A tyrosine exposed on one of the target's helices gives this site much of its character: a broad aromatic face with a polar tip, set among leucines and close to a glutamine. The target is a cyclic nucleotide-binding domain-containing protein from Flavobacterium, and the binder is a 63-residue minibinder. The structures and effects described here are all computed: likely, but not verified by experiment.

Target sequence: MNEKILDIDCQSVEMLFSLEAFQKRIMIKKFEVGDYLVSQGDSFLYLPIVKSGVVRLDCTSISKDVLLDYVVAGEACMVSFSHYNIMDKLLFTAQALTKVEAWLLPKVMVEELLEKDKRFIDYIVNRLSFEFQNILQLYIGLQNDDLDKRLERYLKKYSTKLESNGIKLTHQQIATDLGVSRESISRIMSKKS

Starting binder sequence: RSKLLKLLKVFLKKAIAVAASSSQFPKLESARDDFLDAIDNGDDDVDDVIRLFQDFLQKLRFR

The two are predicted to dock like this:
């Protein structure tokens, strides 16, 4: 009875299964560590939805490699939508941080579902709104928050998510993601331990 | 930093466009052009973007 959540998380999975008539149009693809699900310069051909593993979303134009989000099972890589018709230059990437398996929904299918299926529309609107809030927090934090607050928010958001997927979160990785020195991270972490 | 604000505007515009095109959200559908105009013509002020996002969320809830 639990086929709705066999290979995908939560409510987004149930929505995808309820579209079973379209499953023959969805491609399942495996990505090795370092492979790009969405590359800089790509057209919107597919909407990737992660089945397993961890995908790193970056914006390369802000400050070289700025972390936007980590995407895991059940979550769509919403950066694909930014490539559709909005920016002159493709600035966002989605890269496999672990081995990743993903459903790739073709553009035509995505467009059909957005016209017809209330649940898919709700899913996409929720995902876009969630990523908006995530980017907003990043924007505000870069302008207003001290490092201690930014680190606390970062760990609350990502530590369990990454550890559940077998990724050891080093002080250097945290420092890179927050745009600060490793020594600054180590100093704050030692106070918290 | 100005590129993060542009990204915020991009995602908000796309969320509005997707929701408004569905006919499921009549209050949002009727306000779509006003939202898009406010996003495109607004100052580079994150407080305005936050206000528009909050209004968008309200219109999603009260279909």
């Amino acid at each position: 009875m639990n086929e709705k959540i066999l290979d995908i998380d939560c409510q987004s999975v149930e929505m995808l299964f309820s579209l079973e008539a379209f499953q023959k149009r969805i491609m399942i693809k495996k990505f090795e560590v370092g492979d790009y699900l969405v590359s800089q310069g790509d057209s919107f051909l597919y909407l990737p939805i992660v089945k397993s593993g961890v995908v790193r979303l970056d914006c390369t134009s802000i400050s070289k490699d700025v972390l936007l989000d980590y995407v895991v099972a059940g979550e769509a890589c919403m950066v694909s939508f930014s490539h559709y018709n909005i920016m002159d230059k493709l600035l966002f990437t989605a890269q496999a941080l672990t081995k990743v398996e993903a459903w790739l929904l073709p553009k035509v299918m995505v467009e059909e579902l957005l016209e017809k299926d209330k649940r898919f529309i709700d899913y996409i609107v929720n995902r876009l709104s969630f990523e908006f809030q995530n980017i907003l927090q990043l924007y505000i934090g870069l302008q207003n928050d001290d490092l201690d607050k930014r680190l606390e928010r970062y760990l609350k958001k990502y530590s369990t998510k990454l550890e559940s997927n077998g990724i050891k979160l080093t002080h250097q990785q945290i420092a890179t993601d927050l745009g600060v020195s490793r020594e600054s991270i180590s100093r704050i972490m030692s106070k918290k331990s | 930093r100005s590129k993060l604000l542009k990204l915020l505007k991009v995602f908000l515009k796309k969320a509005i466009a997707v929701a408004a095109s569905s006919s499921q959200f009549p209050k949002l559908e009727s306000a779509r052009d006003d939202f898009l105009d406010a996003i495109d013509n607004g100052d580079d002020d994150v407080d305005d973007v936050i206000r528009l996002f909050q209004d968008f969320l309200q219109k999603l809830r009260f279909r």

That tyrosine is the target's Tyr139. Leu138, Leu142 and Gln143 surround it, and Ile135, Phe132 and Leu128 continue the greasy surface along the helices. Target strands add Cys59, Val66, Leu68 and Phe92, a loop offers Tyr84, Ile86 and Asp88, and Glu115 and Asp122 bring negative charge to the far end. In the starting model, the binder's helix 1 laid Leu4, Leu5, Leu7, Leu8 and Phe11 along this surface. Its helix 3 added Val46, Val49, Ile50, Phe53 and Leu60, and Arg63 paired with Asp122. Each design below changed the working design, at first the starting binder, and an edit was carried forward only if predicted affinity increased.

The first design made a single edit, I50L, in helix 3. Predicted affinity decreased, and the working design stayed as it was. Ile50 had rested against the target's Leu136. The model gave no trustworthy placement for the leucine version, so its contacts cannot be compared. Both side chains are greasy and equal in size, so a difference in shape is the likeliest reason.

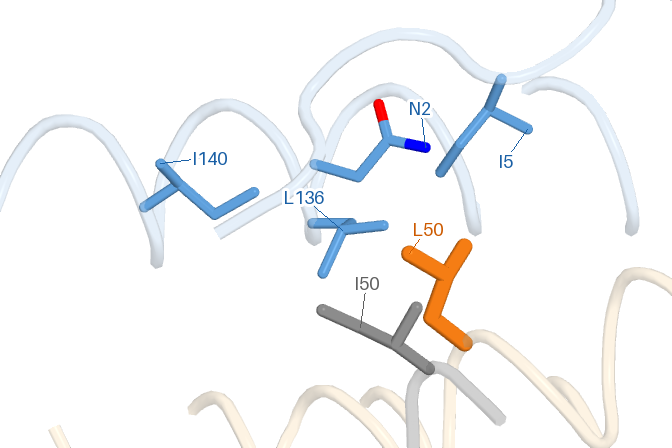
Close-up of I50L in the binder, with Leu136 and Ile140 among the target residues drawn; the old side chain is gray, the new one orange and the target blue. Here and below, any dashes link polar atoms that lie close in one sampled model; the discussion ignores those that don't recur across predictions.

V10I + L60D came next, one edit in helix 1 and one in helix 3. This pair also decreased predicted affinity, so neither was kept. Val10 had no steady partner on the target, whereas Leu60 sat against Val125. Again the new pose was too uncertain to read. Aspartate would put a negative charge where a greasy side chain had been, near the target's own Asp122, which probably hurt.

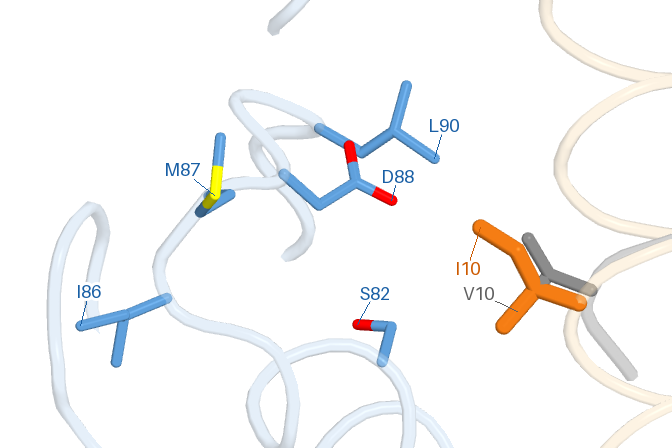
Close-up of V10I in the binder, near the target's Ile86, Met87, Asp88 and Leu90.

The following design combined L4I + V46P. Predicted affinity decreased once more, leaving the working design unchanged. Leu4 had covered Leu138 and Tyr139, and Val46, across on helix 3, had touched Tyr139 too. The model was unsure where the edited binder would sit. Proline fits poorly inside a helix, so V46P may have disturbed helix 3, though the two edits were not separated.

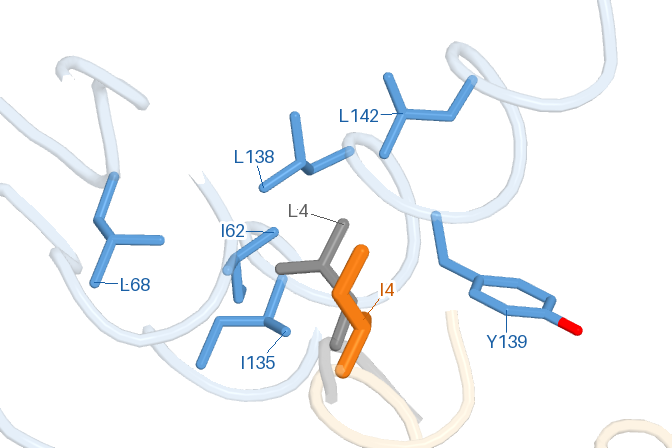
Close-up of L4I in the binder, near the target's Leu138, Tyr139 and Leu142.

Three edits were then made together: K3R + F11L + F56Q. The result was a decrease in predicted affinity, and none was carried forward. Phe11 had been the main contributor, reaching Met78, Leu128, Glu131 and Ile135, while Lys3 and Phe56 made only slight contact. No reliable pose emerged. Leucine is smaller than phenylalanine and lacks its ring, which may have left part of that surface uncovered.

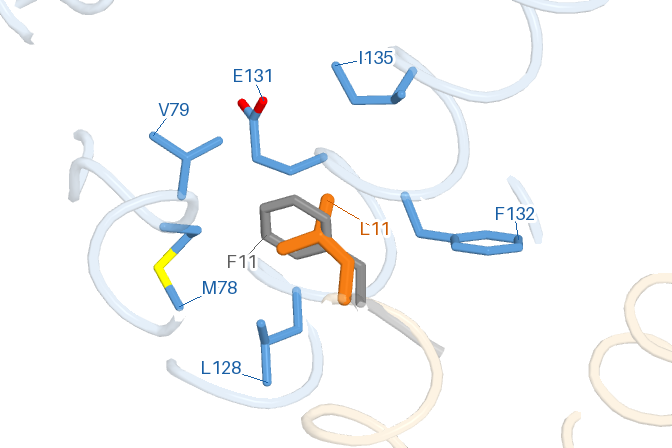
Close-up of F11L in the binder, near the target's Met78, Leu128, Glu131, Phe132 and Ile135.

L4F, tried alone, left predicted affinity about the same, so the working design kept Leu4. The phenylalanine held on to Leu138 and Tyr139 and added Val66 and Leu142. Arg63 also gained a salt bridge with Glu115. Against this, Leu8 lost Leu136, Phe11 lost Leu128 and Lys14 lost Phe81. The wider reach of the ring was perhaps offset by those losses.

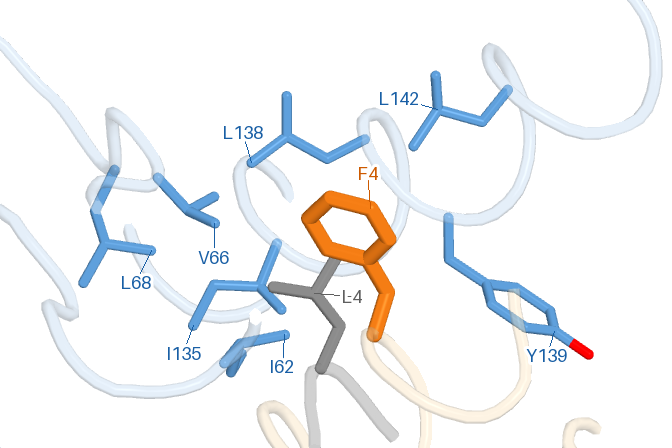
Close-up of L4F in the binder, near the target's Val66, Leu138, Tyr139 and Leu142.

The next design paired S22R, in the loop after helix 1, with I50Q in helix 3. Predicted affinity increased by a large margin, and this became the working design. Both new side chains kept the old contacts: residue 22 with Ile121, residue 50 with Leu136. Elsewhere, Phe11 gained Ser82 and Lys14 gained a hydrogen bond to the backbone of Tyr84. Arginine's positive charge may suit a neighborhood containing Glu115 and Asp122, but the share owed to each edit is unknown.

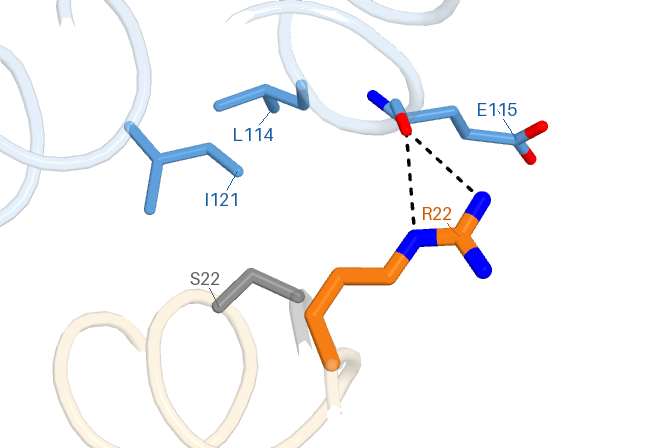
Close-up of S22R in the binder, near the target's Leu114, Glu115 and Ile121.

K3F + L4F put two aromatic rings side by side at the start of helix 1. Predicted affinity was essentially unchanged, and the pair was not adopted. Phe3 spread from Ser61 to Cys59, Lys64, Val66 and Leu90, and Phe4 again covered Val66, Leu138, Tyr139 and Leu142. Meanwhile Val10 lost Ile86, and Lys14 lost its hydrogen bond to the backbone of Tyr84. More greasy contact at one end seems to have been balanced by losses further along.

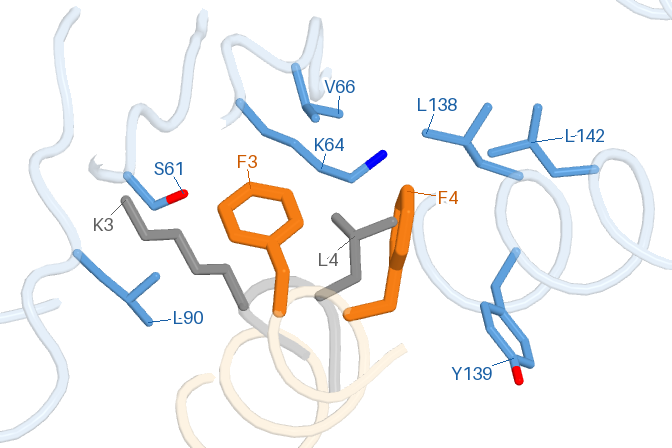
Close-up of K3F and L4F in the binder, near the target's Val66, Leu90, Leu138, Tyr139 and Leu142.

V18Y + R22H + R63K changed the end of helix 1, the loop beside it and the binder's last residue. Predicted affinity decreased, and the working design stood. Tyr18 kept Phe81 and gained Phe44, Tyr84 and a hydrogen bond to Glu111, but gave up Ile124 and Val125. His22 exchanged Ile121 for Glu111. Lys63 lost the salt bridge with Asp122 and bonded instead to the backbone of Leu114 and Glu115. The whole binder moved, and Leu4 came away from Tyr139; the bulk of Tyr18 may have forced that shift.

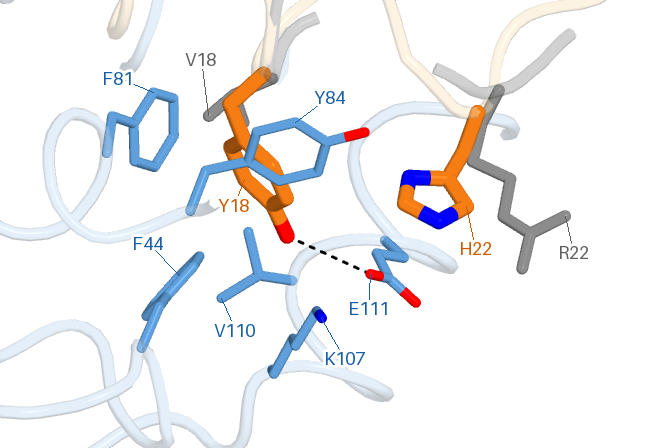
Close-up of V18Y and R22H in the binder, near the target's Phe44, Phe81, Tyr84 and Glu111, with the old binder laid onto the new pose.

L8Q + Q24K altered the middle of helix 1 and a loop residue. This time predicted affinity decreased sharply, and both edits were dropped. Leu8 had sat against Phe132, Ile135 and Leu136; Gln8 kept only Ile135, with a hydrogen bond to its backbone. Lys24 lost Lys118 and Asp122. The binder shifted, and Leu7 came off Phe92 and Ile135. A polar side chain on such a greasy patch is a plausible cause.

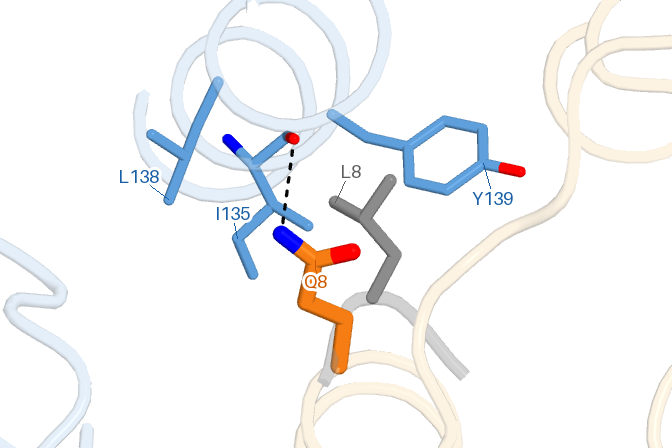
Close-up of L8Q in the binder, near the target's Ile135, Leu138 and Tyr139, with the old binder laid onto the new pose.

F25I + V46I followed, one in the loop and one in helix 3. Predicted affinity again decreased by a large margin, so the working design did not change. Phe25 had only grazed Ile121 and Asp122, while Val46 had rested on Tyr139. The model could not place this version with confidence, and the earlier contacts alone do not explain so large a drop.

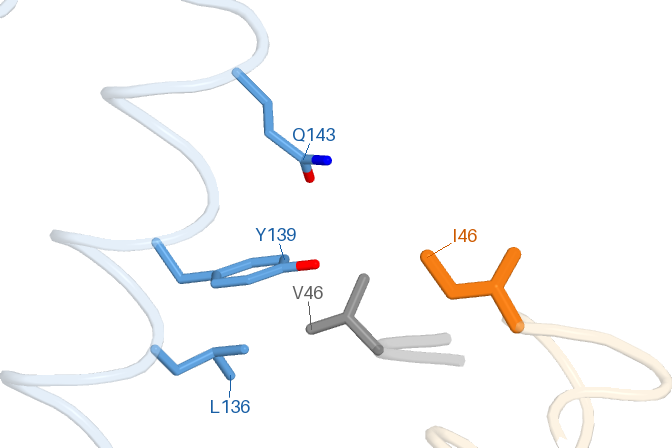
Close-up of V46I in the binder, near the target's Leu136, Tyr139 and Gln143, with the variant laid onto the earlier design's pose.

L4Y + L7I + Q24K made two edits in helix 1 and one in the loop. Predicted affinity increased, and all three were carried forward. Tyr4 kept Leu138 and Tyr139 and added Val66 and Leu142. Ile7 kept Phe92, gained Cys59, Val66 and Leu90, and let go of Leu68, Leu91 and Ile135. Lys24 again had no steady partner, yet here it was part of an improved design. The larger aromatic side chain at position 4 may have helped, but the binder also shifted and the edits were not separated.

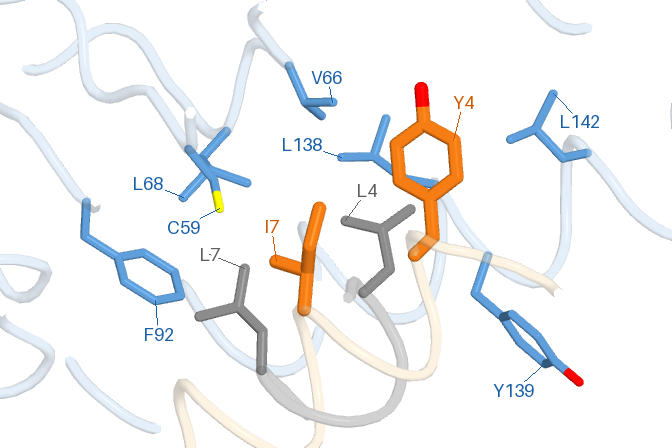
Close-up of L4Y and L7I in the binder, near the target's Cys59, Val66, Phe92, Tyr139 and Leu142.

K14M was a lone edit on the face of helix 1 toward the target's Tyr84 loop. It increased predicted affinity and joined the working design. Lys14 had touched only Ser82; Met14 covered Phe81, Ser82 and Ile86. Nearby, Ile7 regained Leu68 and Ile135, and Tyr4 reached Ile135. An uncharged, greasy side chain probably suits Phe81 and Ile86 better than a charged one.

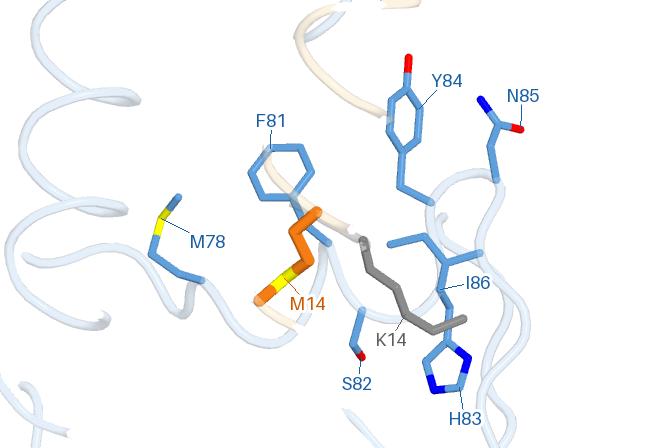
Close-up of K14M in the binder, near the target's Phe81, Ser82 and Ile86.

F25Y, also made alone, adds little more than a hydroxyl group. Predicted affinity nevertheless decreased greatly, and Phe25 was retained. It had no steady target contact, while Tyr25 rested on Ile121. Other contacts were rearranged: Tyr4 lost Ile135, and Ala17 lost Tyr84 and Ile86. These changes are too modest to account for the size of the fall.

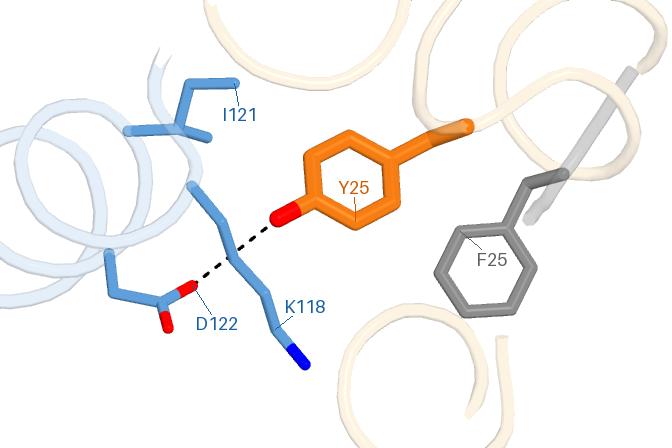
Close-up of F25Y in the binder, near the target's Lys118, Ile121 and Asp122, with the old binder laid onto the new pose.

F11L + V46T + D47A came as a group, and predicted affinity decreased by a large margin. The working design remained in place. Leu11 kept Ile135 and traded Glu131 for Phe132; Thr46 still touched Tyr139; residue 47 had no steady contact before or after. Lys13, though unedited, lost Ile86 and its salt bridge with Asp88. Losing that charge pairing may have contributed, but no single edit can be blamed.

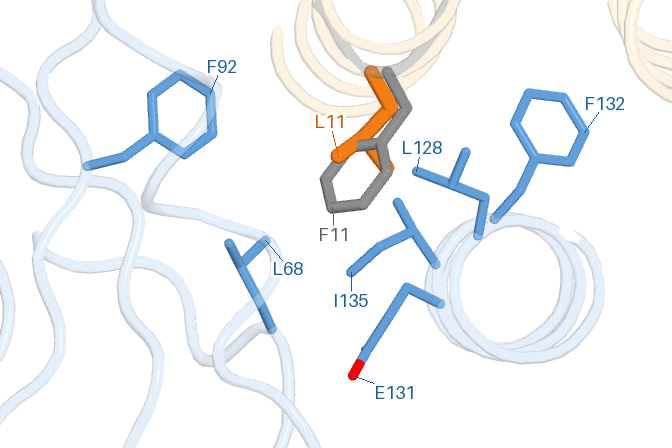
Close-up of F11L in the binder, near the target's Glu131, Phe132 and Ile135.

R1M + R22L + V49I replaced two arginines with greasy residues and slightly enlarged a third side chain. It, too, lowered predicted affinity greatly, and nothing was kept. Met1 lost Tyr139 and Gln143. Leu22 touched Leu114 but could not make Arg22's hydrogen bond to that residue's backbone. Ile49 stayed on Phe132, as Val49 had. Ser23 also lost its hydrogen bonds to Glu115. Loss of polar and charged partners is the likely theme.

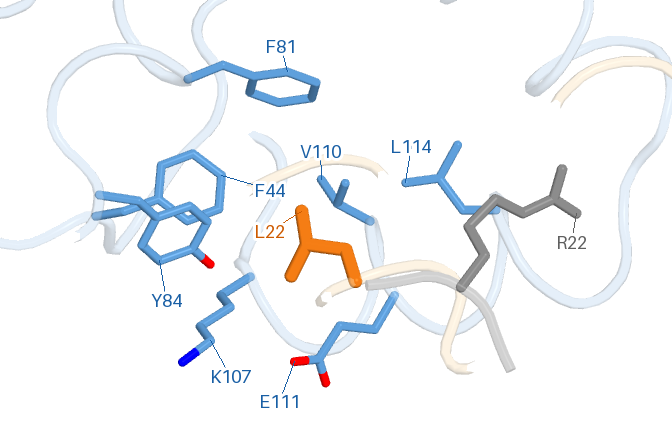
Close-up of R22L in the binder, near the target's Tyr84, Glu111 and Leu114, with the old binder laid onto the new pose.

The last design joined F11L + S21Y + F25Y. Predicted affinity decreased by a wide margin, and the working design was left alone. Leu11 kept Glu131 and Ile135 and added Phe132. Tyr21 kept Tyr84, formed a hydrogen bond with it, and added Glu111 and Leu114. Tyr25 had no steady contact. These local gains do not explain the drop, although F25Y alone had already been costly.

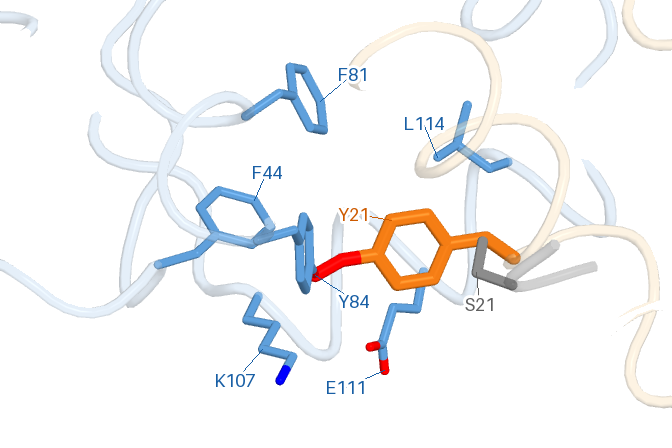
Close-up of S21Y in the binder, near the target's Tyr84, Glu111 and Leu114.

The best design was therefore the one completed by K14M. It carried L4Y, L7I, K14M, S22R, Q24K and I50Q, and its predicted affinity was far above that of the starting binder.

Final binder sequence: RSKYLKILKVFLKMAIAVAASRSKFPKLESARDDFLDAIDNGDDDVDDVQRLFQDFLQKLRFR

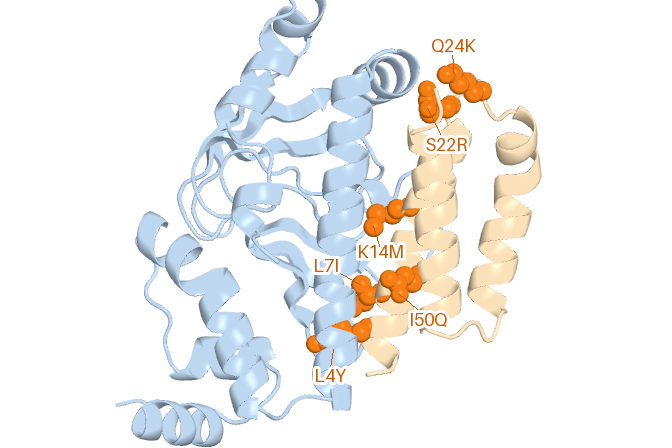
The whole final complex, with the target pale blue, the binder pale orange and the side chains that differ from the start as orange spheres.

Taken together, the predictions favor a greasy helix 1 across the target's Tyr139, Ile135 and strand residues. Position 4 accepted aromatic side chains: phenylalanine was neutral, and tyrosine belonged to an improved group. Positions 7 and 8 lie on greasy ground, where isoleucine and leucine served; glutamine at 8 appeared in a much weaker design. Phenylalanine is the safer choice at 11, since leucine featured only in losing combinations. Methionine at 14 has the clearest support, having been tested alone beside Phe81 and Ile86.

Charge belongs at the edges. In the final model, Lys13 paired with Asp88 and Arg61 with Asp122, while Arg22 bonded to the backbone of Leu114. Arginine at 22 looks preferable to histidine or leucine, though every test there included other edits. Acidic side chains near Asp88 or Asp122 are best avoided; the binder's Asp40 already lies uncomfortably close to Asp88.

On helix 3, the predictions favor keeping Val46 against Tyr139 and Leu60 against Val125, though their replacements were never tested alone. Position 50 tolerated glutamine within a much improved pair, but leucine alone was worse. Finally, Phe25 deserves to be left alone: even the small change to tyrosine was costly, for reasons the contacts do not reveal.